# Editing a minibinder against UPF0758 protein BP1235

The target was UPF0758 protein BP1235, or possibly a single domain of it. Its binding site combined helix, strand and loop, with hydrophobic patches bordered by charged side chains.

Target sequence: MSLPEPLLRADWPRERLLRHGAATLSDPELLALALRTGVAGCNAVQLGHDLLRRFGGLRGLLGTSPAELQVVPGLGTAKACVLAAVLELARRTLEEDLVRQDALANPDLVRRYCQAALGHRKVEHCIALYLDARLKLIICAEVARGTLTQAQIYPREIVREALRHHAAALILTHNHPGGTAAASAADIAMTRQIRQALALIDVRLIDHVIVAGAATVSMAAQGHL

Starting binder, 83 residues: SGSLSRRESRALRRRLRRRIRRARRKWRRAKRRYDAVWAAAGGGDPDDNPEVRRARDRARRALLDLRVLKYWLAAAEEEAARR

Predicted structure:
């Protein structure tokens, strides 16, 4: 009597991806491929499912720091680093598109980049996207972090970086951890102050994008600029 | 999230379209003036002639203003389409 046949390799996530494409895989199956192996008592697909449940989906999971991820029993440095690398690679592909494509043609691309850069962050960060005259990305720079106030954002530093890179325009973005993407009166006042400072050197502040998890708000789309 | 109402969004998009039309006319005028000033100066590097340089810089600013308005309209249209 022959042994029971093992589950066909065509049903494994790797084999299904090769045969039918990555879009046919579930989120736990995609995670299983990145993680390669499971942990004691838990195969890789099962681990992927457990991580999604524990951290509240892909955004929660991929935005969790390597130190926090390693609290999970059996999830060591290697697996934690892989998960951190996936988010960073995704952010970089959006950044490459911003370098090659003018932001005018792709406001959705700008929104998606801001979301990828900030949607997972647990403290407030403010980032400036410096743009050339064709609205293509020159460089991203963090201009503040922590509990943001107008006193923590220095127009002088934003102006210095704009001049250094010969920027013609700038997009600001920041996140509201645990809050909504709605612009506060303080956000609007800060945005106007920075716009005024940039106007002195002929640099246009074209947008301020606020990120709260998956939600984003463009101040330009709301008529605040 | 903090989206405008449908009526407010439509009003904003209409206003932006009017501003784009005005900005396009302003840019075309600035471009024509730059071309004329550049030709009258005999051509050459605009940076070597202050009048030509000023006309070029005005045309460049007008074009950037038009590009920003187009971005604002595109952002407002994209947000409205997500509803």
């Amino acid at each position: 009597m022959s042994l029971p046949e093992p589950l066909l390799r065509a049903d494994w996530p790797r084999e299904r991806l090769l045969r039918h494409g990555a879009a046919t895989l579930s989120d736990p199956e995609l995670l299983a491929l990145a993680l390669r192996t499971g942990v004691a008592g838990c195969n890789a697909v099962q681990l992927g499912h457990d991580l999604l449940r524990r951290f509240g989906g892909l955004r929660g999971l991929l935005g969790t720091s390597p130190a926090e991820l390693q609290v999970v029993p059996g999830l060591g440095t290697a697996k934690a680093c892989v998960l951190a690398a996936v988010l960073e690679l995704a952010r970089r592909t959006l950044e490459e598109d911003l370098v090659r494509q003018d932001a005018l043609a792709n406001p959705d691309l700008v929104r998606r980049y801001c979301q990828a850069a900030l949607g997972h962050r647990k403290v407030e960060h403010c980032i400036a996207l410096y743009l050339d005259a064709r609205l293509k990305l020159i460089i991203c720079a963090e201009v503040a972090r922590g509990t943001l106030t107008q006193a923590q954002i220095y127009p002088r530093e934003i102006v210095r970086e704009a001049l250094r890179h010969h920027a013609a325009a700038l997009i600001l973005t920041h996140n509201h951890p645990g809050g909504t993407a709605a612009a506060s009166a303080a956000d609007i006042a800060m945005t106007r102050q920075i716009r005024q400072a940039l106007a002195l050197i002929d640099v246009r502040l074209i947008d301020h994008v606020i990120v709260a998890g998956a939600a984003t708000v463009s101040m330009a789309a709301q008529g605040h600029l | 999230s903090g989206s405008l109402s449908r009526r407010e969004s439509r009003a904003l998009r209409r206003r932006l379209r009017r501003r784009i039309r005005r900005a396009r006319r302003k840019w075309r005028r600035a471009k024509r003036r730059y071309d004329a000033v550049w030709a009258a100066a005999g051509g050459g590097d605009p940076d070597d002639n202050p009048e030509v340089r000023r006309a070029r810089d005005r045309a460049r600013r007008a074009l950037l203003d038009l590009r920003v308005l187009k971005y604002w309209l595109a952002a407002a249209e994209e947000e409205a389409a997500r509803r």

The binder's second helix lay across the target's Leu104, Pro107 and Ile206, near Arg134, Arg204 and Asp207. Its opening loop and first helix reached the target's Gln222 and Gly223. Every structure and effect described here came from computation, not from experiment.

## Trial 1: Lys70→Glu

With Lys70→Glu, predicted affinity was about preserved. The binder's lysine had rested against the target's Leu104, while glutamate found no lasting partner. That contact therefore seemed dispensable, and the starting design remained the current lead.

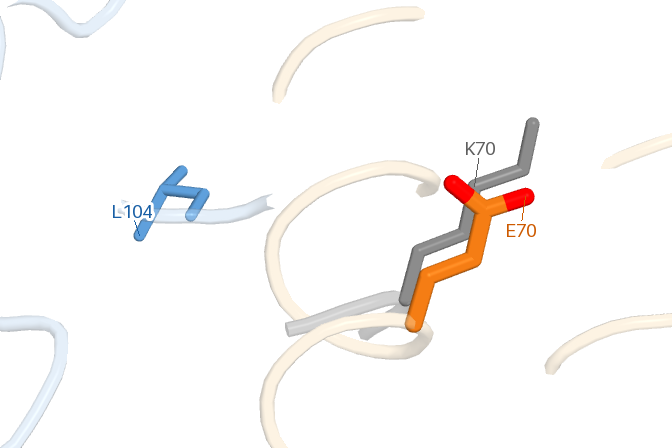
Lys70→Glu beside the target's Leu104, with the old side chain gray, the new one orange and target residues blue. Only one of the repeated predictions is pictured each time, with dashes for its possible hydrogen bonds; the discussion ignores those that don't recur across predictions.

## Trial 2: Arg67→Glu/Trp72→Leu/Ala74→Ile

My guess from the modelling was that Arg67→Glu/Trp72→Leu/Ala74→Ile greatly weakened binding. The variant could not be placed reliably on the target.

Previously, in the binder's second helix, Arg67 had hydrogen-bonded to the backbone of the target's Ala133. Trp72 had bonded to the backbone of the target's Ile206 and covered Ala220 and Leu225, which a smaller leucine with no side-chain donor could hardly reproduce. Isoleucine also added bulk where Ala74 met the target's Pro107. Any of these changes could have contributed.

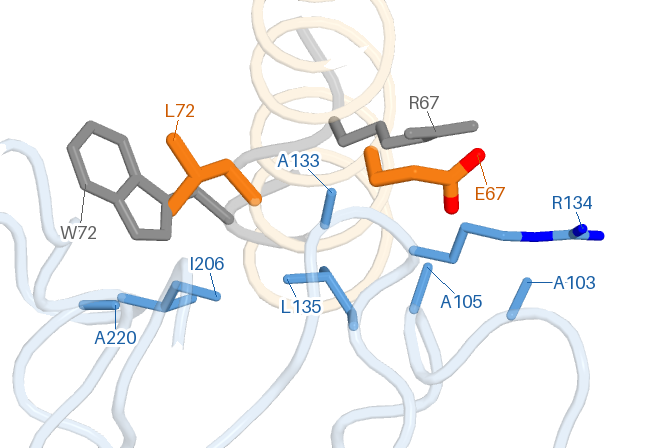
Arg67→Glu and Trp72→Leu with the target's Ala133, Arg134, Ile206 and Ala220.

## Trial 3: Gly2→Arg/Leu12→Val/Arg67→Tyr

Computed against the current lead, Gly2→Arg/Leu12→Val/Arg67→Tyr was negative for binding. The binder's opening loop lost its backbone hydrogen bonds from positions 2 and 4 to the target's Gln222, although Ser1 gained bonds to the target's Ala183 and His224. The shorter Val12 no longer reached the target's Gly223. Tyr67 traded the bond to the target's Ala133 for packing against Leu104 and Leu135. The new contacts apparently did not make up for the losses.

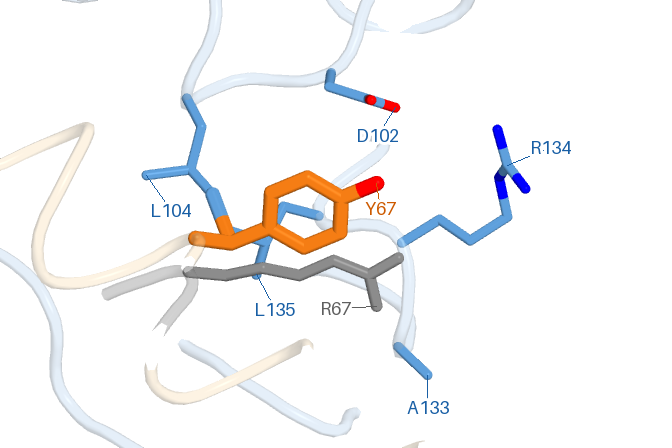
Arg67→Tyr among the target's Leu104, Ala133, Arg134 and Leu135.

## Trial 4: Ser3→His/Arg61→Tyr/Val68→Gln

Where Ser3→His/Arg61→Tyr/Val68→Gln was made, expected affinity fell. Yet the binder gained contacts: His3 hydrogen-bonded to the target's Gln222, Tyr61 leaned on its Arg204, and Gln68 bonded to its Arg204 and Leu205 backbone.

Those gains did not explain the decline. Val68 had offered a nonpolar surface to the target's Arg204 and Ile206, so burying a polar amide there may have been costly, though this trial did not isolate that edit.

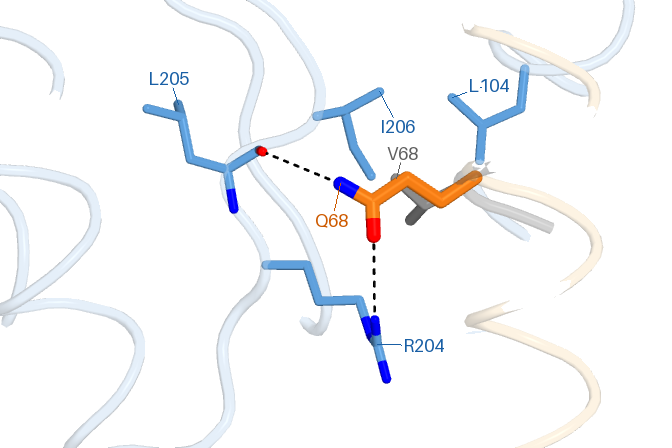
Val68→Gln beside the target's Arg204, Leu205 and Ile206.

## Trial 5: Leu4→Glu/Tyr71→Asn/Ala75→Lys

I read the prediction for Leu4→Glu/Tyr71→Asn/Ala75→Lys as much weaker binding. No dependable complex emerged. The binder's Tyr71 had spanned the target's Leu104, Pro107 and Ile206 while hydrogen-bonding to Asp207, and asparagine was probably too short to do both. The other edits put charges where Leu4 had met the target's Gln222 and Ala75 had skimmed Pro107, Ser218 and Ala221, so the cause stayed uncertain.

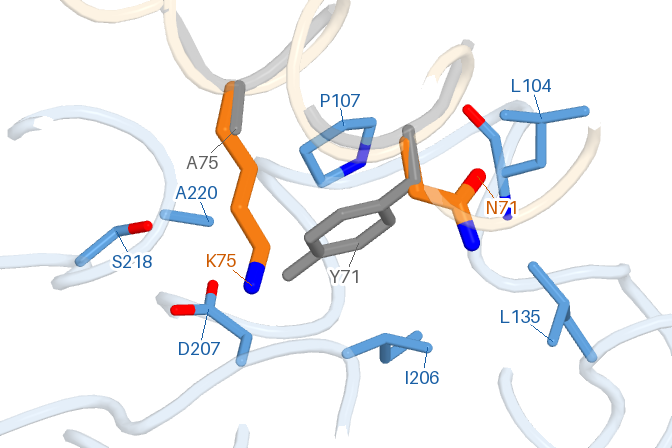
Tyr71→Asn and Ala75→Lys, overlaid on the earlier design's pose, with the target's Pro107, Ile206, Asp207 and Ser218.

## Trial 6: Gly2→Ser

Gly2→Ser was computed to be roughly flat for binding, and the current lead stayed. In the binder's opening loop, serine gave up glycine's backbone hydrogen bond to the target's Gln222 and only brushed that residue, Ala182 and Ala183. A bond so near a chain end may have been worth little.

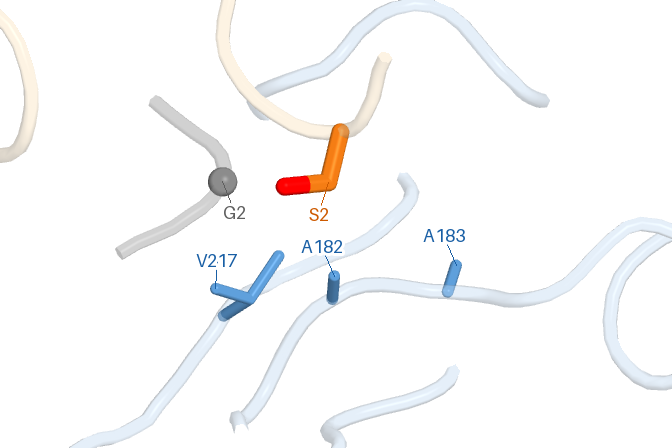
Gly2→Ser near the target's Ala182, Ala183 and Val217.

## Trial 7: Ser1→Thr/Val68→Pro/Glu79→Tyr

With Ser1→Thr/Val68→Pro/Glu79→Tyr, modelled affinity dropped sharply. The binder's position on the target became uncertain. Its Ser1 had made no lasting contact, while Glu79 had touched the target's Ala221 and hydrogen-bonded to Gln222. Pro68 was a plausible but unproven culprit: proline lacks a backbone NH and could have distorted the second helix just where valine met the target's Arg204 and Ile206.

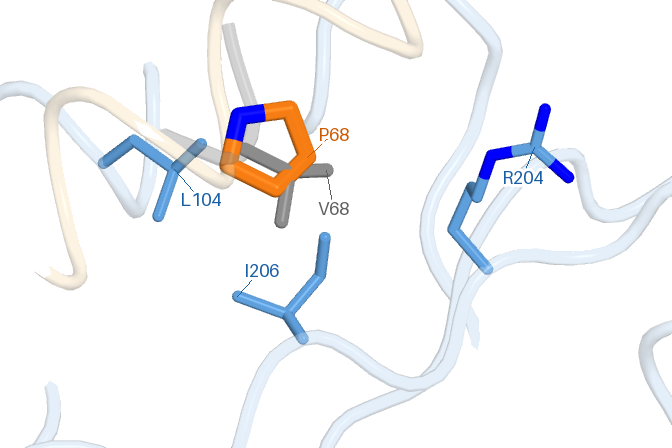
Val68→Pro with the target's Leu104, Arg204 and Ile206.

## Trial 8: Ala74→Gly

My expectation from the prediction was that Ala74→Gly strengthened binding, and this design became the current lead. The binder's alanine had pressed against the target's Pro107, whereas glycine only grazed it.

No added contact accounted for the gain, and glycine usually makes a helix less stable. Perhaps removing the methyl group let the helix settle more comfortably over the proline ring.

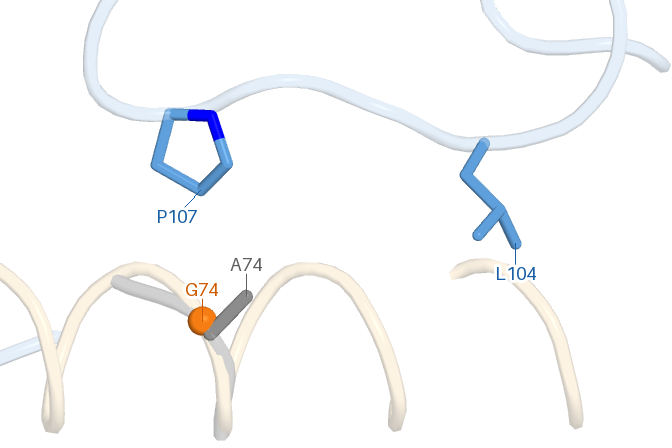
Ala74→Gly facing the target's Leu104 and Pro107.

## Trial 9: Val68→Thr

Set against the current lead, Val68→Thr was strongly negative for predicted binding. Threonine touched the same target residues as valine, Arg204 and Ile206. Nearby, the binder's Leu64 shifted from the target's Ala133 to Leu135, and its Arg67 left the target's Arg134 and formed a salt bridge with Asp102.

Threonine has nearly valine's shape, with a hydroxyl replacing a methyl. The result suggested that this spot needed a nonpolar side chain, consistent with the earlier decline involving glutamine.

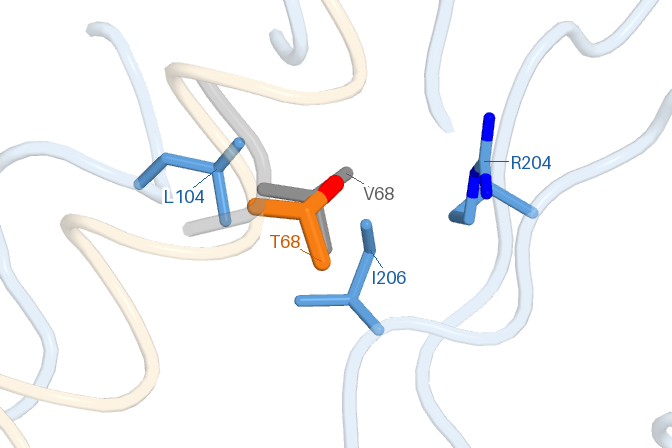
Val68→Thr with the target's Leu104, Arg204 and Ile206.

## Trial 10: Ser1→Thr/Tyr71→Phe/Glu79→Phe

Where Ser1→Thr/Tyr71→Phe/Glu79→Phe was made, computed affinity fell steeply. The model found no convincing arrangement for the pair. Phe71 kept the binder's aromatic ring but lacked the hydroxyl that had bonded to the target's Asp207. That loss could have mattered, but so could the bulky Phe79, where glutamate had met the target's Ala221. The binder's Ser1 had only lightly touched the target's Ala182 and Ala183.

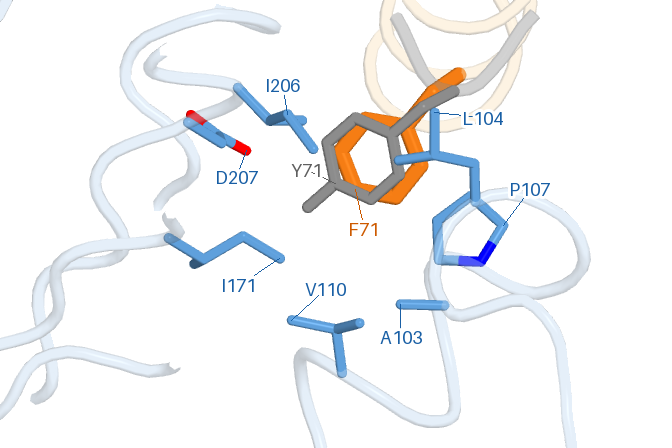
Tyr71→Phe among the target's Leu104, Pro107, Ile206 and Asp207.

## Trial 11: Leu12→Tyr/Leu63→Gln/Glu79→Ala

My reading was that Leu12→Tyr/Leu63→Gln/Glu79→Ala improved predicted binding, and all three edits entered the current lead. In the binder's first helix, Leu12 had by now only skimmed the target. The longer tyrosine lay against the target's Ala221 and Gly223 and hydrogen-bonded to the Ala220 backbone.

Position 63 had no lasting target contact before or after, and Ala79 kept just a light touch on the target's Ala221. Tyr12 offered the most visible explanation, but it was never tested alone.

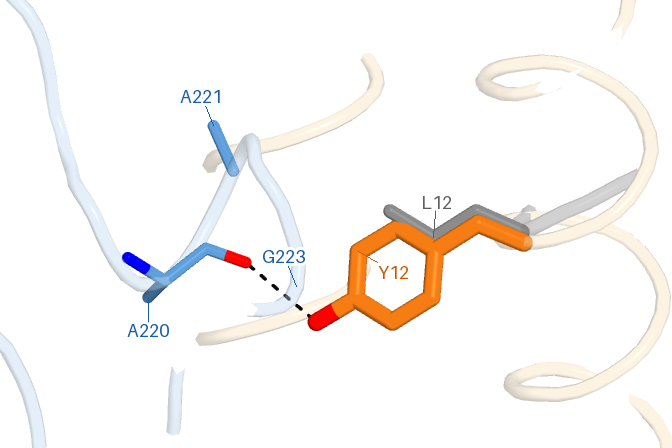
Leu12→Tyr beside the target's Ala220, Ala221 and Gly223.

## Trial 12: Tyr71→Arg

Computed against the current lead, Tyr71→Arg was very unfavorable for binding. This edit alone left the binder without a reliable placement. Arginine might in principle have paired with the target's Asp207, but it brought a flexible, charged chain to the hydrophobic patch of Leu104, Pro107 and Ile206. Tyrosine's flat ring and polar tip appeared to suit that mixed surface much better.

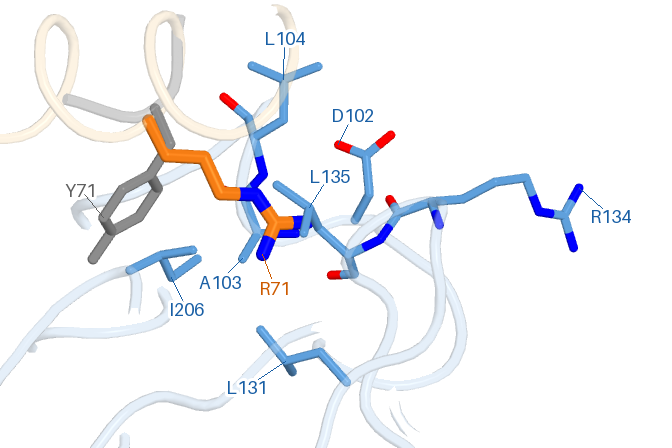
Tyr71→Arg, overlaid on the earlier design's pose, with the target's Leu104, Arg134, Leu135 and Ile206.

## Trial 13: Leu4→Arg/Asp65→Lys/Tyr71→Trp

With Leu4→Arg/Asp65→Lys/Tyr71→Trp, predicted affinity declined. The binder's Arg4 lost leucine's hold on the target's Gln222. Lys65 still touched the target's Arg204, but put a like charge in place of a salt bridge. Trp71 kept the target's Pro107 and Ile206 and reached Val110 and Ile171, while giving up Leu104 and the Asp207 hydrogen bond. Each edit removed something, so none could be singled out.

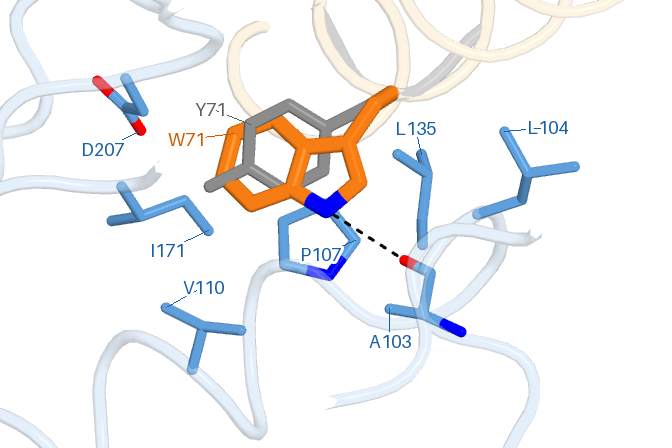
Tyr71→Trp among the target's Pro107, Val110, Ile171 and Asp207.

## Trial 14: Arg67→His

I took the prediction to mean that Arg67→His left binding about unchanged, and the current lead kept arginine. That binder residue had touched the target's Leu104, Arg134 and Leu135 and bonded to the Ala133 backbone. Histidine retained only Leu135. Either the lost contacts were worth little, or removing a positive charge near the target's Arg134 offset them.

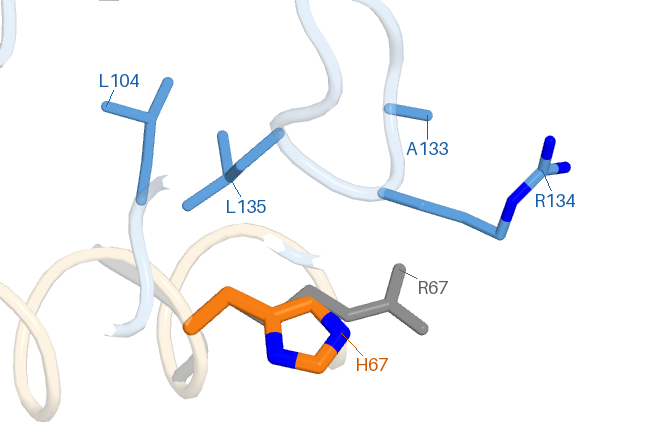
Arg67→His with the target's Leu104, Ala133, Arg134 and Leu135.

## Trial 15: Gly2→Pro

Gly2→Pro came out essentially flat for computed binding and was not carried forward. In the current lead, the binder's Gly2 made a backbone hydrogen bond to the target's His224, which proline merely brushed. The binder's Arg82 also lost its packing against the target's Arg111. As with serine, position 2 seemed tolerant.

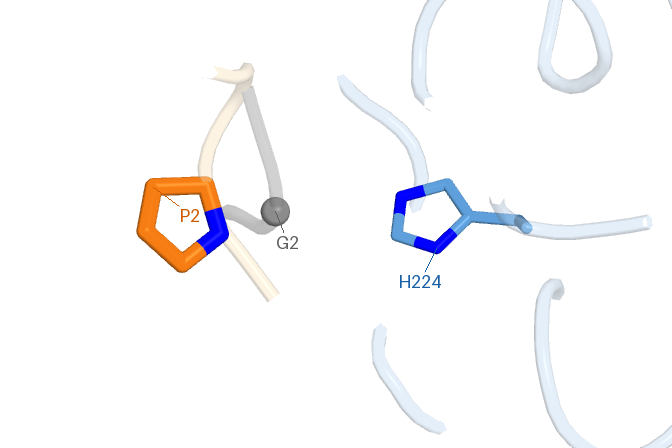
Gly2→Pro next to the target's His224.

## Trial 16: Tyr12→Trp/Tyr71→Trp/Arg82→Lys

Where Tyr12→Trp/Tyr71→Trp/Arg82→Lys was made, expected affinity fell a long way. The binder's Trp12 kept the bond to the target's Ala220 backbone and the contact with Gly223, but lost Ala221. Trp71 covered the target's Leu104, Pro107 and Ile206, again without bonding to Asp207. Lys82 gave up arginine's contacts with the target's Arg111 and Thr216 backbone.

The binder's Arg67 also moved from the target's Ala133 and Arg134 to Asp102, much as it had with Val68→Thr. The damage may have been spread across the interface.

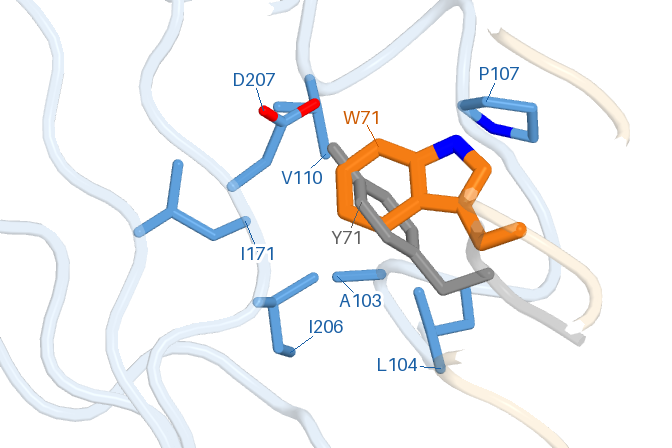
Tyr71→Trp with the target's Leu104, Pro107, Ile206 and Asp207.

## The final design

The best design came from trial 11 and carried Leu12→Tyr/Leu63→Gln/Ala74→Gly/Glu79→Ala. Its predicted binding was far better than that of the starting design, and its interface was modelled with confidence.

Final binder: SGSLSRRESRAYRRRLRRRIRRARRKWRRAKRRYDAVWAAAGGGDPDDNPEVRRARDRARRAQLDLRVLKYWLGAAEEAAARR

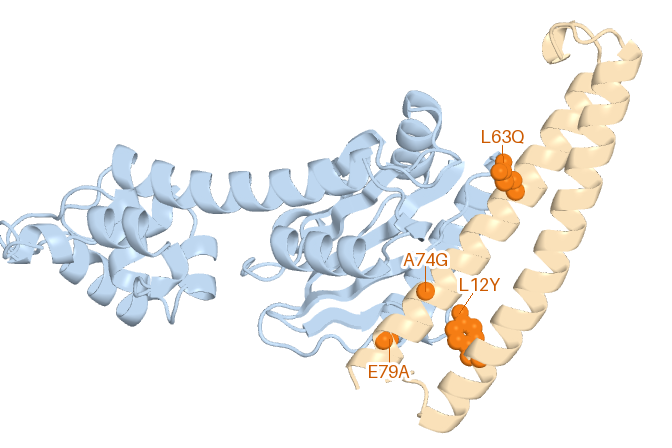
The final complex, with the target pale blue, the binder pale orange and side chains that differ from the start as orange spheres.

## What this target wants from a binder

The predictions favored a nonpolar core on the binder's second helix, with a few well-placed hydrogen bonds. Tyr71 covered the target's Leu104, Pro107 and Ile206 and bonded to Asp207. Every variant replacing it fared worse, though only arginine was tested alone. Position 68 favored hydrophobic valine against the target's Arg204 and Ile206, and position 74 favored glycine over alanine opposite Pro107.

The binder's Trp72, bonded to the target's Ile206 backbone, and Asp65, paired with the target's Arg204, looked worth keeping, although both were changed only alongside other edits. With the same caveat, the predictions favored Tyr12 reaching the target's Ala220 backbone, Leu4 against its Gln222, and a small residue at binder position 79. Positions 2, 67 and 70 tolerated the single edits tried.

The modelled results argued against polar side chains or proline at binder position 68, bulk at 74, and any trade of Tyr71 that sacrificed its ring or its bond to the target's Asp207.